# Reading a minibinder interface on NADH-quinone oxidoreductase subunit E

The surface this binder covers is mostly helical, with several glutamates set among tyrosines, a leucine and a few other polar side chains. It lies near the N-terminus of the target, NADH-quinone oxidoreductase subunit E from Anaerocolumna.

Target sequence: MKEQYEKLEELLDYYSDNYNNINSDQEAIKQLLHETQEIFDYLPADALQKISDKLDIKLSALSAFIKLIPQLKGENFKHKLTVCSGPRCGAKGGATILNAVEKELNVKPGKVTKDGTFLLVTQNCLKKCKTSPNIKIDEDIYHNVTVQNIPDIIKKYKK

Starting 64-residue minibinder: QMYERIAAAMEYFRMPAHLYRRISESEARPKARWYLKKAGLDPNDPKLVQEAFRQIMEEKRELQ

A model of the two together, with the target as the first chain:
């Protein structure tokens, strides 16, 4: 388990050192995902978060490749909850909202909740900074989120 | 033995078969240097780079 994440960090160093703009190189991203899967036998959500953080690749792009490439095995969850945590959104209370979501879900970014309902992820920019803090659950965007309305928002997706 | 250390690094940081099939020579050279580094070998030694490159290309050929 810890060895697998050490392998991933070394793999990410390779891509960081040898690709100046990996976001313009779809084949490099595909190679990275396949090599990551060799480490873990599937693509854990927290591994994808580390890839996103290290190489500045959007999680939505990684998810799209996993959806389109049958050989790639993603993690199972019902809903993806995204919190904007970039420097611009963090200045408008995004960090406070992230902490509140972590406490409500009892998980860190990159993890699926114990019951399998939510994958918690962060993203640097949702392009909605004027209505920050924002969260996104699947395709639903919630604007001007407060600590007080987080439980009610999350409750809508539990059964 | 140096070739065995390179082979061990390649197995530890394994590329799947379809990546070996698709890898070009220009992609294989930086990968060879990386495997040398992981094997604790000098990634700037041209003889070692050629050996690691040779092992990558041999794996590609065997998977064709």
């Amino acid at each position: 388990m810890k060895e697998q994440y050490e392998k991933l960090e070394e793999l990410l160093d390779y891509y960081s050192d040898n690709y100046n703009n990996i976001n313009s190189d779809q084949e490099a991203i595909k190679q990275l995902l396949h090599e990551t899967q060799e480490i873990f036998d599937y693509l854990p959500a927290d591994a994808l978060q580390k890839i996103s953080d290290k190489l500045d690749i959007k999680l939505s792009a990684l998810s799209a490749f996993i959806k389109l490439i049958p050989q790639l095995k993603g993690e199972n969850f019902k809903h993806k909850l995204t919190v904007c945590s970039g420097p611009r959104c963090g200045a408008k209370g995004g960090a406070t909202i992230l902490n509140a979501v972590e406490k409500e879900l009892n998980v860190k970014p990159g993890k699926v909740t114990k019951d399998g309902t939510f994958l918690l992820v962060t993203q640097n920019c949702l392009k909605k900074c004027k209505t920050s803090p924002n969260i996104k659950i699947d395709e639903d965007i919630y604007h001007n989120v407060t600590v007080q309305n987080i439980p009610d928002i999350i409750k809508k997706y539990k059964k | 033995q140096m070739y065995e250390r390179i082979a061990a690094a390649m197995e530890y940081f394994r590329m799947p078969a379809h990546l070996y099939r698709r890898i070009s020579e220009s992609e294989a050279r930086p990968k060879a240097r990386w495997y040398l580094k992981k094997a604790g070998l000098d990634p700037n030694d041209p003889k070692l780079v050629q050996e690691a490159f040779r092992q990558i290309m041999e794996e590609k050929r065997e998977l064709q």

Each variant makes substitutions in the binder and is compared with the best design so far. All structures and changes in binding are computed, and none has been checked by measurement.

## Helix 3 and the C-terminal end

Pro30 sits in helix 3 of the starting binder, which has no reliable pose to read contacts from. Does P30N raise predicted binding? It does, by a large margin, and it is carried forward. The binder now settles on the target, with Asn30 against the target's Tyr14 and Asn18. Proline lacks a backbone NH and can distort a helix, so the gain may reflect both its removal and a good fit for asparagine.

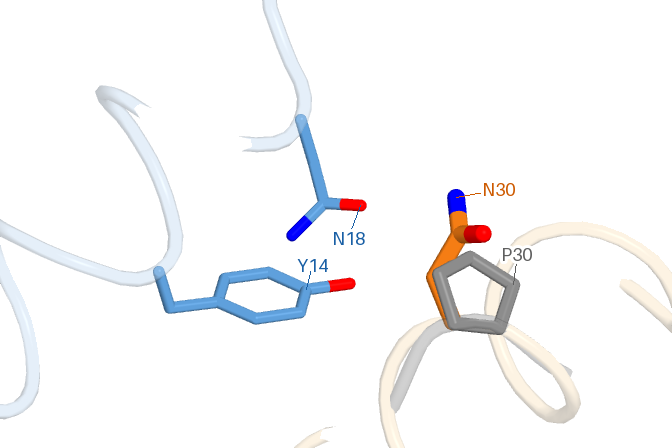
P30N beside the target's Tyr14 and Asn18, with the old side chain in gray, the new one in orange and target residues in blue. Dashes in these pictures mark polar contacts in a single prediction; the text follows the consensus of the predictions, so the two can differ.

The binder's Leu63, in helix 4, makes no consistent contact with the target. Is L63A a downgrade? No, it is a predicted upgrade, and it joins P30N in the best design so far. Alanine makes no steady contact either, so the interface doesn't explain the gain.

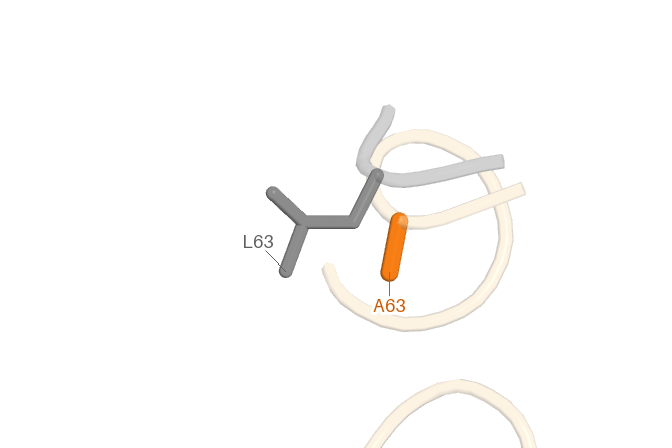
L63A, with no target residue close enough to draw.

In binder helix 3, Lys31 rests on the target's Tyr14 and forms a salt bridge with its Glu35, while Lys38 lies against and pairs with the target's Glu10. Does K31L+K38Y lose or gain affinity? It loses a great deal of predicted affinity, and no dependable pose remains. Removing two positive charges from opposite an acidic surface is a plausible cause, though the two effects can't be separated.

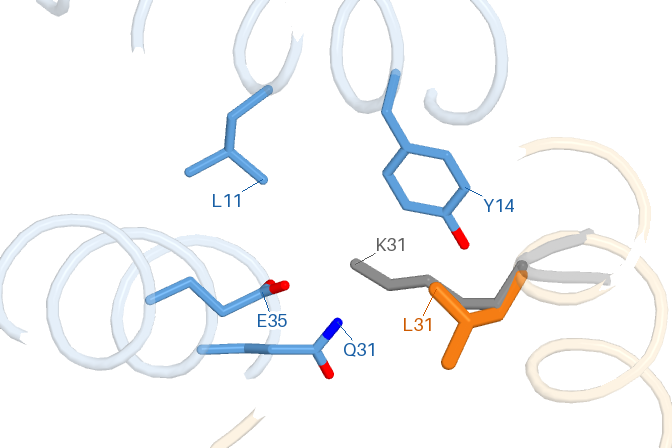
K31L laid onto the earlier design's pose, near the target's Leu11, Tyr14, Gln31 and Glu35.

## The loop and the helices that follow it

Pro16, in the loop between binder helices 1 and 2, touches the target's Glu38. Does P16N strengthen binding? It doesn't; predicted binding falls sharply, and the binder can no longer be placed with confidence. Proline restricts the backbone and may hold this loop in a shape that suits the target.

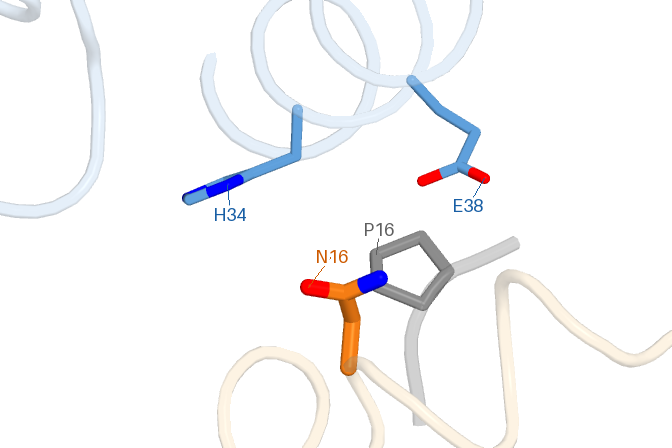
P16N near the target's His34 and Glu38.

P16N+E27Y replaces that same proline along with the binder's Glu27, a helix 3 residue that lies against the target's Tyr14 and hydrogen-bonds to its Tyr14, Tyr19 and Gln31. Should the pair count as a downgrade? Yes, a large one in the prediction, with no clear pose. P16N is damaging by itself, so this says little about E27Y.

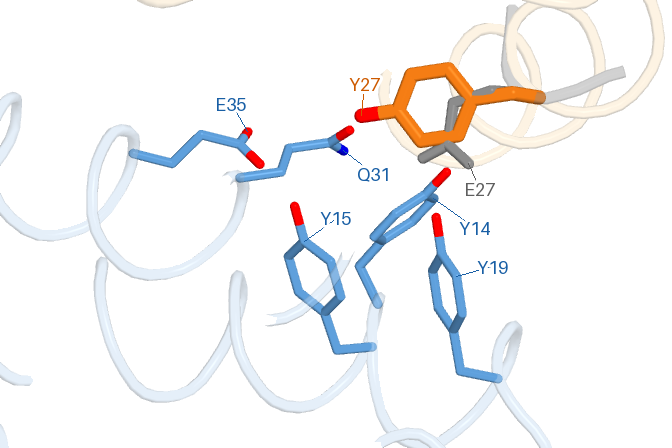
E27Y overlaid on the earlier design's pose, among the target's Tyr14, Tyr15, Tyr19, Gln31 and Glu35.

Arg22, in binder helix 2, forms a salt bridge with the target's Glu27, and the binder's Lys31 meets the target's Tyr14 and Glu35. Does R22M+K31F lose or gain affinity? Computed affinity drops steeply, and the placement becomes uncertain. Neither methionine nor phenylalanine can pair with a carboxylate, which probably matters, although either substitution could be responsible.

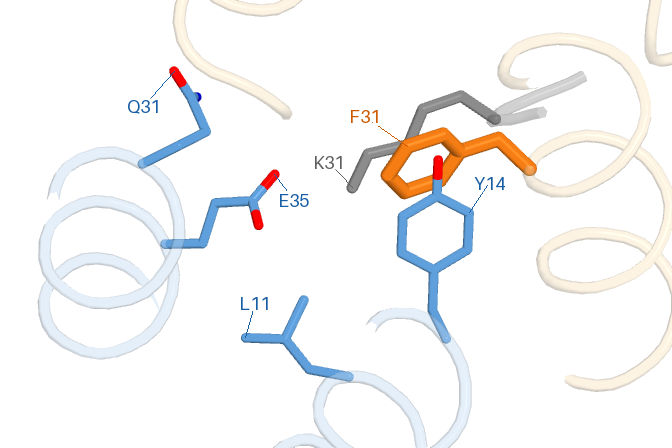
K31F with the target's Leu11, Tyr14, Gln31 and Glu35.

P16I puts a branched hydrocarbon at the loop position that touches the target's Glu38. Does it raise binding? It doesn't; modelled binding is far weaker, without a trustworthy pose. Polar and nonpolar replacements both fare badly, which points toward proline's backbone geometry.

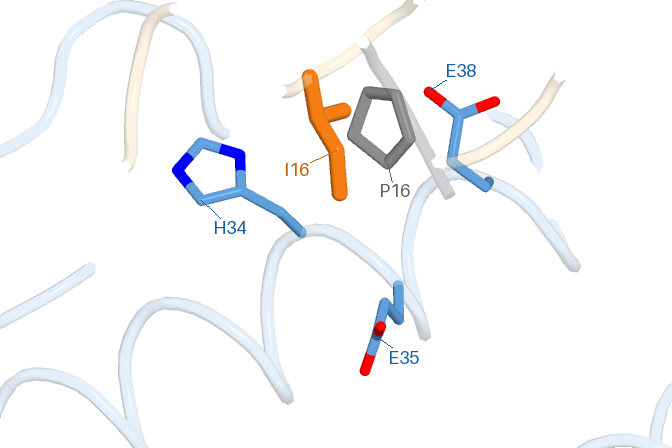
P16I near the target's His34, Glu35 and Glu38.

## Facing the target's Tyr14 and Glu35

The binder's Asn30 lies against the target's Tyr14 and Asn18. Is N30I a step down? Yes, a big predicted step down. Isoleucine touches the same two residues, but the binder's Glu27 loses its hydrogen bond to the target's Tyr14, and the binder's Trp34 comes away from the target's Leu11. The branched side chain may shift how helix 3 sits, so that its neighbours pay the cost.

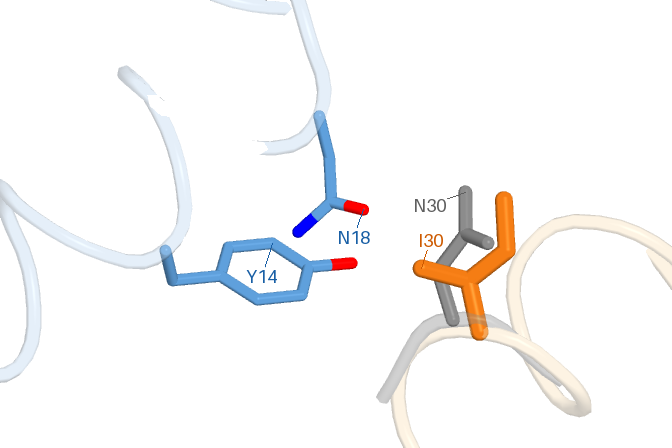
N30I beside the target's Tyr14 and Asn18.

K31V changes only the binder lysine that rests on the target's Tyr14 and pairs with its Glu35. Is affinity lost or gained? Much is lost in the prediction, and no convincing pose emerges. Lysine offers a long hydrocarbon stem for the ring and a charged tip for the carboxylate. Short, neutral valine probably cannot stand in for that combination.

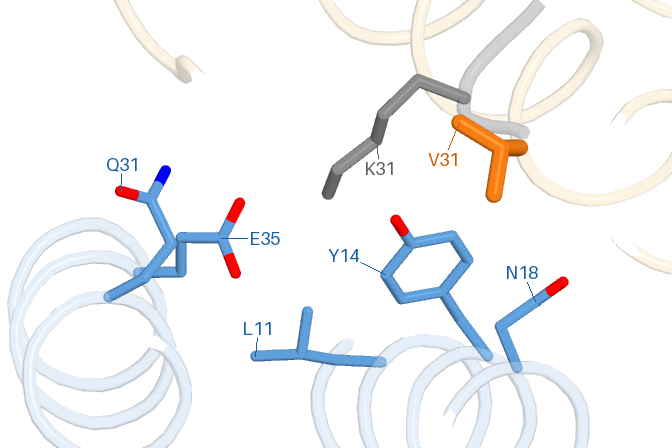
K31V with the target's Leu11, Tyr14, Asn18, Gln31 and Glu35.

Met15, in the binder's loop, also leans on the target's Glu35. Does M15K improve binding? It doesn't; predicted binding is much lower. Lysine keeps the contact and even adds a salt bridge to that glutamate, so the contacts alone don't explain the loss. One possibility is that stripping water from the new charge costs more than the pairing returns.

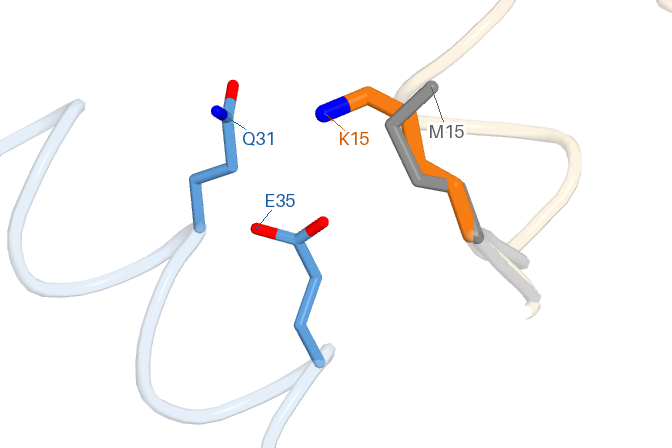
M15K near the target's Gln31 and Glu35.

Trp34, in binder helix 3, covers the target's Leu11 and Tyr14. Is W34Y a downgrade? Yes, it is predicted to be a severe one. Tyrosine keeps the contact with the target's Tyr14 but misses its Leu11, and the binder's Phe13 loses touch with the target's Lys7. Tryptophan's larger double ring seems to be needed to span this patch.

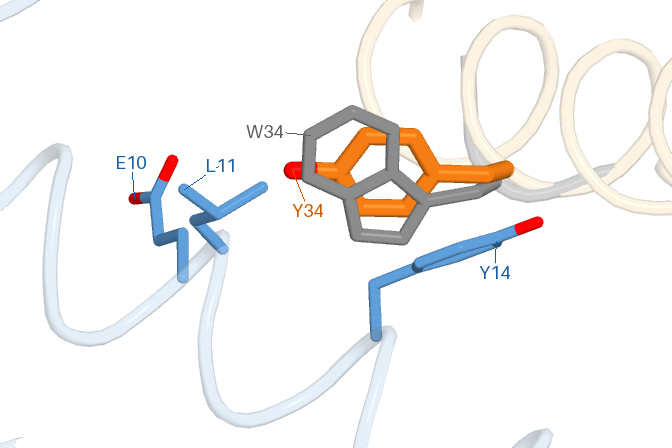
W34Y beside the target's Glu10, Leu11 and Tyr14.

## Around the edges of the site

Tyr12, in binder helix 1, lies against the target's Glu3 and Lys7, with a hydrogen bond to the first and a backbone hydrogen bond to the second. Does Y12Q lose or gain affinity? It is expected to lose heavily. Glutamine holds no lasting contact with the target, which suggests that this end of the interface has come loose.

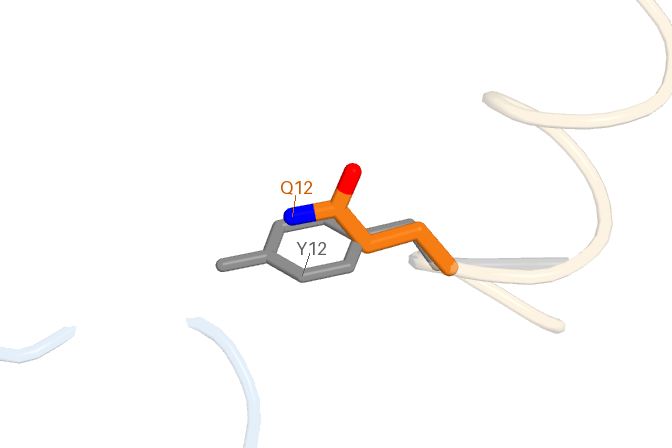
Y12Q with the old binder laid onto the new pose and no target residue near enough to draw.

P16L swaps the loop proline beside the target's Glu38 for leucine. Does it raise binding? It doesn't; computed binding falls a long way, and the pose is again unresolved. Asparagine, isoleucine and leucine differ in shape and polarity, but all lack the ring that probably sets the loop's course.

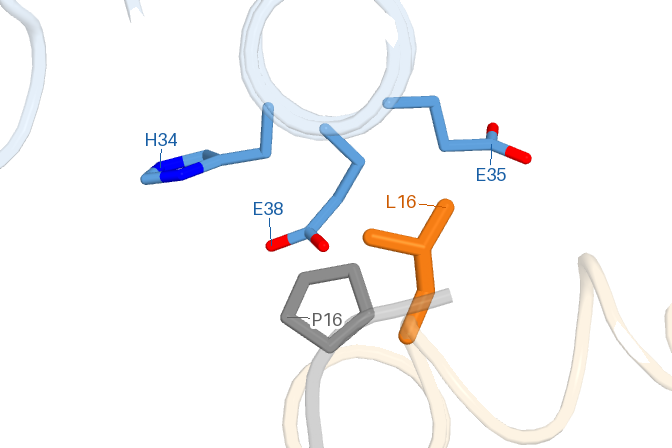
P16L placed on the earlier design's pose, near the target's His34, Glu35 and Glu38.

Y12S removes the binder ring that lies along the target's Glu3 and Lys7. Should it be considered a downgrade? No, it is essentially a lateral move in the prediction, and tyrosine stays. Serine gives up the target's Glu3 but keeps the backbone hydrogen bond to its Lys7 and adds another hydrogen bond there. Holding that lysine, which glutamine fails to do, may matter more than having a ring.

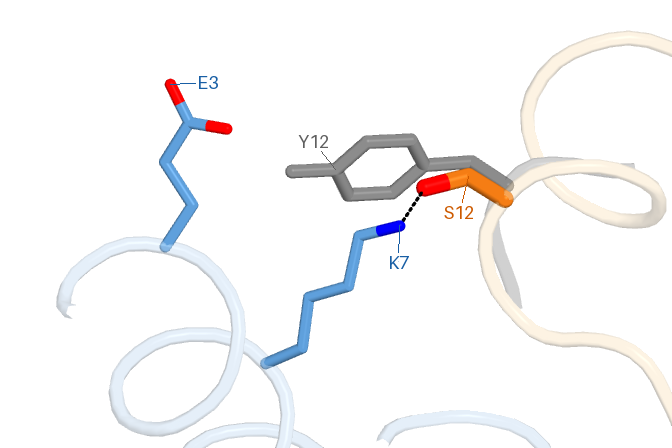
Y12S beside the target's Glu3 and Lys7.

N30D turns the amide facing the target's Tyr14 and Asn18 into a carboxylate. Does the variant lose or gain affinity? Predicted affinity is far lower, and the binder finds no reliable position. The two side chains are nearly the same size, so charge is the likely problem on a target surface already rich in glutamate.

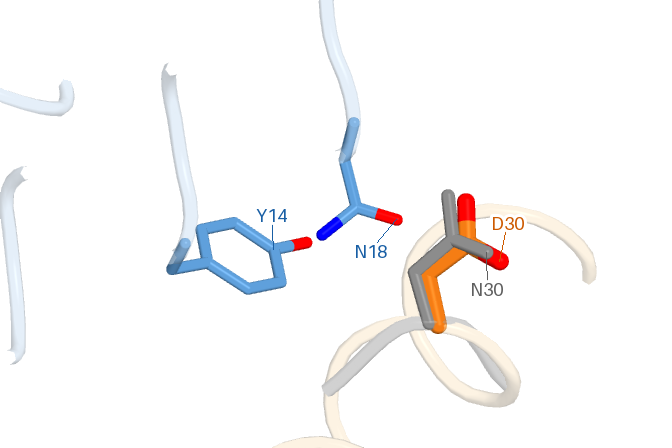
N30D laid onto the earlier design's pose, beside the target's Tyr14 and Asn18.

## From the N-terminus to helix 3

Neither Gln1, at the binder's N-terminus, nor Leu36, in its helix 3, touches the target consistently. Does Q1S+L36V raise predicted binding? It does, and both substitutions enter the best design so far. The new residues make no steady target contact either, so the contacts leave the gain unexplained, and neither substitution can be credited alone.

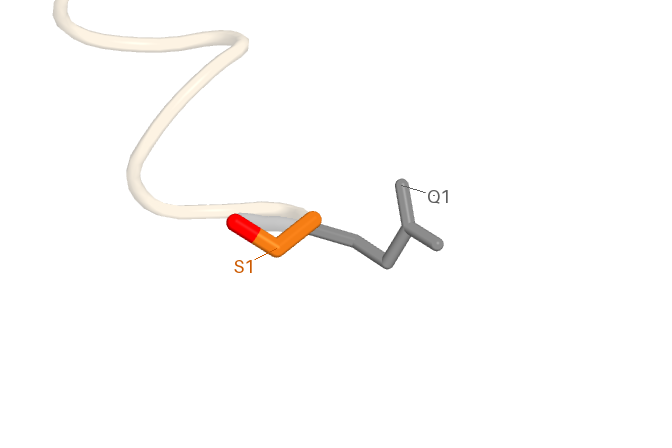
Q1S, with no target residue within drawing range.

In this updated binder, Tyr12 still lies against and hydrogen-bonds to the target's Glu3 and Lys7. Is Y12H a downgrade? No, modelled binding is about level, and tyrosine is retained. Histidine lets go of the target's Glu3 but rests on its Lys7 and keeps the backbone hydrogen bond. As with serine, the lysine appears to be the partner that counts.

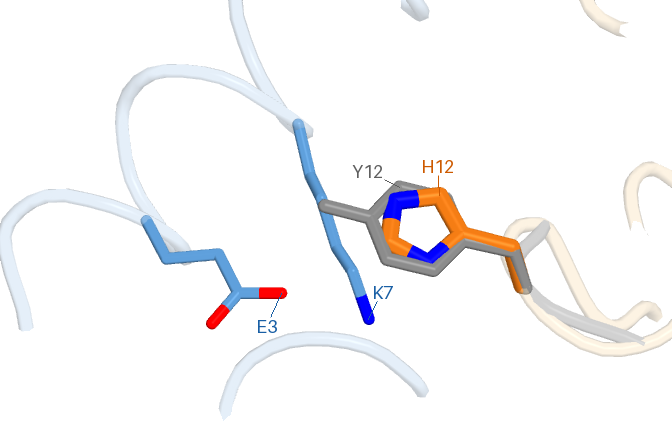
Y12H near the target's Glu3 and Lys7.

Phe13, in the binder's loop, sits against the target's Lys7 and Glu10, while the binder's Asn30 meets the target's Tyr14 and Asn18. Does F13I+N30F lose or gain affinity? It suffers a large predicted loss and has no well-defined pose. Removing a flat ring from the loop or crowding one into helix 3 could each be the cause.

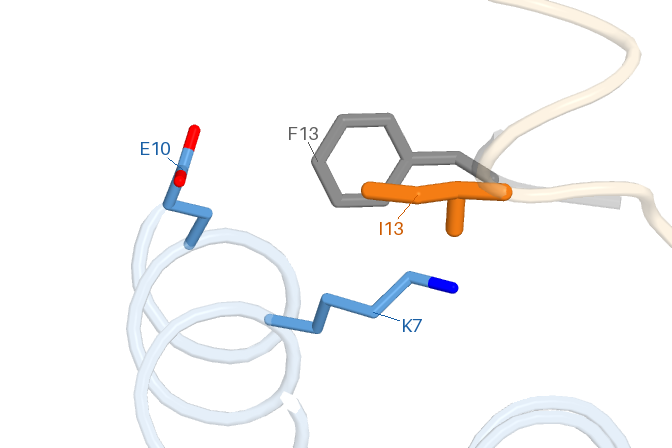
F13I overlaid on the earlier design's pose, with the target's Lys7 and Glu10.

The binder's Glu27 hydrogen-bonds to the target's Tyr14, Tyr19 and Gln31 and nestles against its Tyr14 and Gln31. Does E27Y alone raise binding? It doesn't; predicted binding is far weaker. Tyrosine touches the target's Tyr19 and Gln31 and hydrogen-bonds to its Asp25, and the binder's Lys38 gains packing against the target's Glu10. The original hydrogen bonds are gone, however, and a carboxylate that accepts from several donors at once is probably worth more than these new contacts.

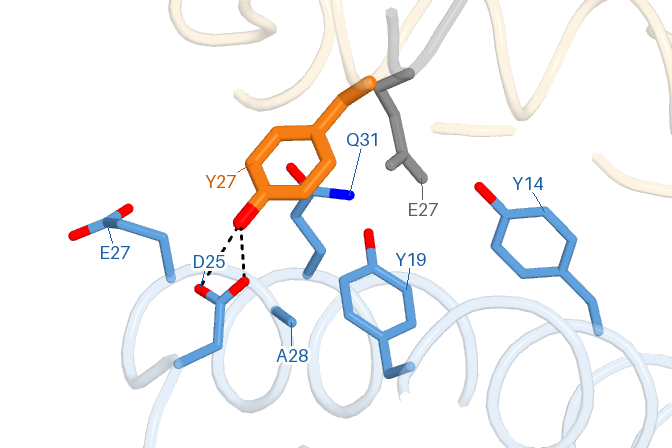
E27Y among the target's Tyr14, Tyr19, Asp25, Glu27, Ala28 and Gln31.

## The whole interface

The best design overall is Q1S+P30N+L36V+L63A. It is predicted to bind far better than the starting design, and its interface is modelled with confidence.

Final sequence: SMYERIAAAMEYFRMPAHLYRRISESEARNKARWYVKKAGLDPNDPKLVQEAFRQIMEEKREAQ

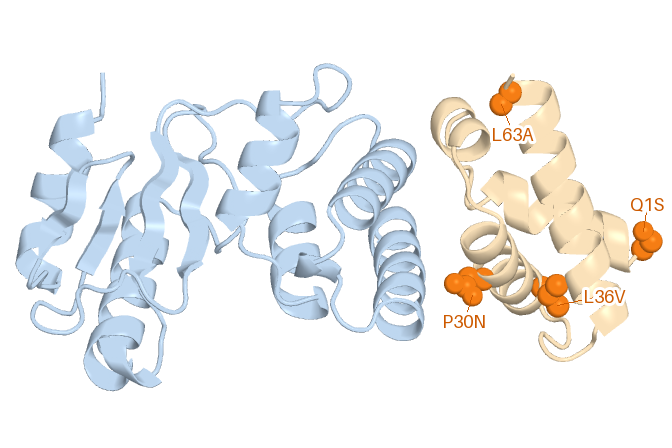
The final complex, with the target in pale blue, the binder in pale orange and side chains that differ from the start as orange spheres.

The predictions favor a binder whose helix 3 gathers around the target's Tyr14. That means a carboxylate at binder position 27 to accept hydrogen bonds, a small neutral amide at 30, a lysine at 31 that also reaches the target's Glu35, and a tryptophan at 34 that extends to the target's Leu11. In the binder's loop they favor methionine over lysine at 15, and proline at 16. Position 12 is more tolerant, accepting tyrosine, serine or histidine, all of which hold the target's Lys7.

The binder's Arg22 and Lys38 pair with the target's Glu27 and Glu10, and its Phe13 covers the target's Lys7 and Glu10. These look worth keeping, though each is changed only alongside another substitution. The binder's His18 and Leu19 make contacts around the target's His34 and remain untested.

The predictions argue against proline, isoleucine or aspartate at binder position 30, against replacing the loop proline, and against trading charged contacts for hydrophobic ones. They also caution that a new salt bridge or hydrogen bond can come with weaker computed binding, and that positions with no steady target contact can still improve a design.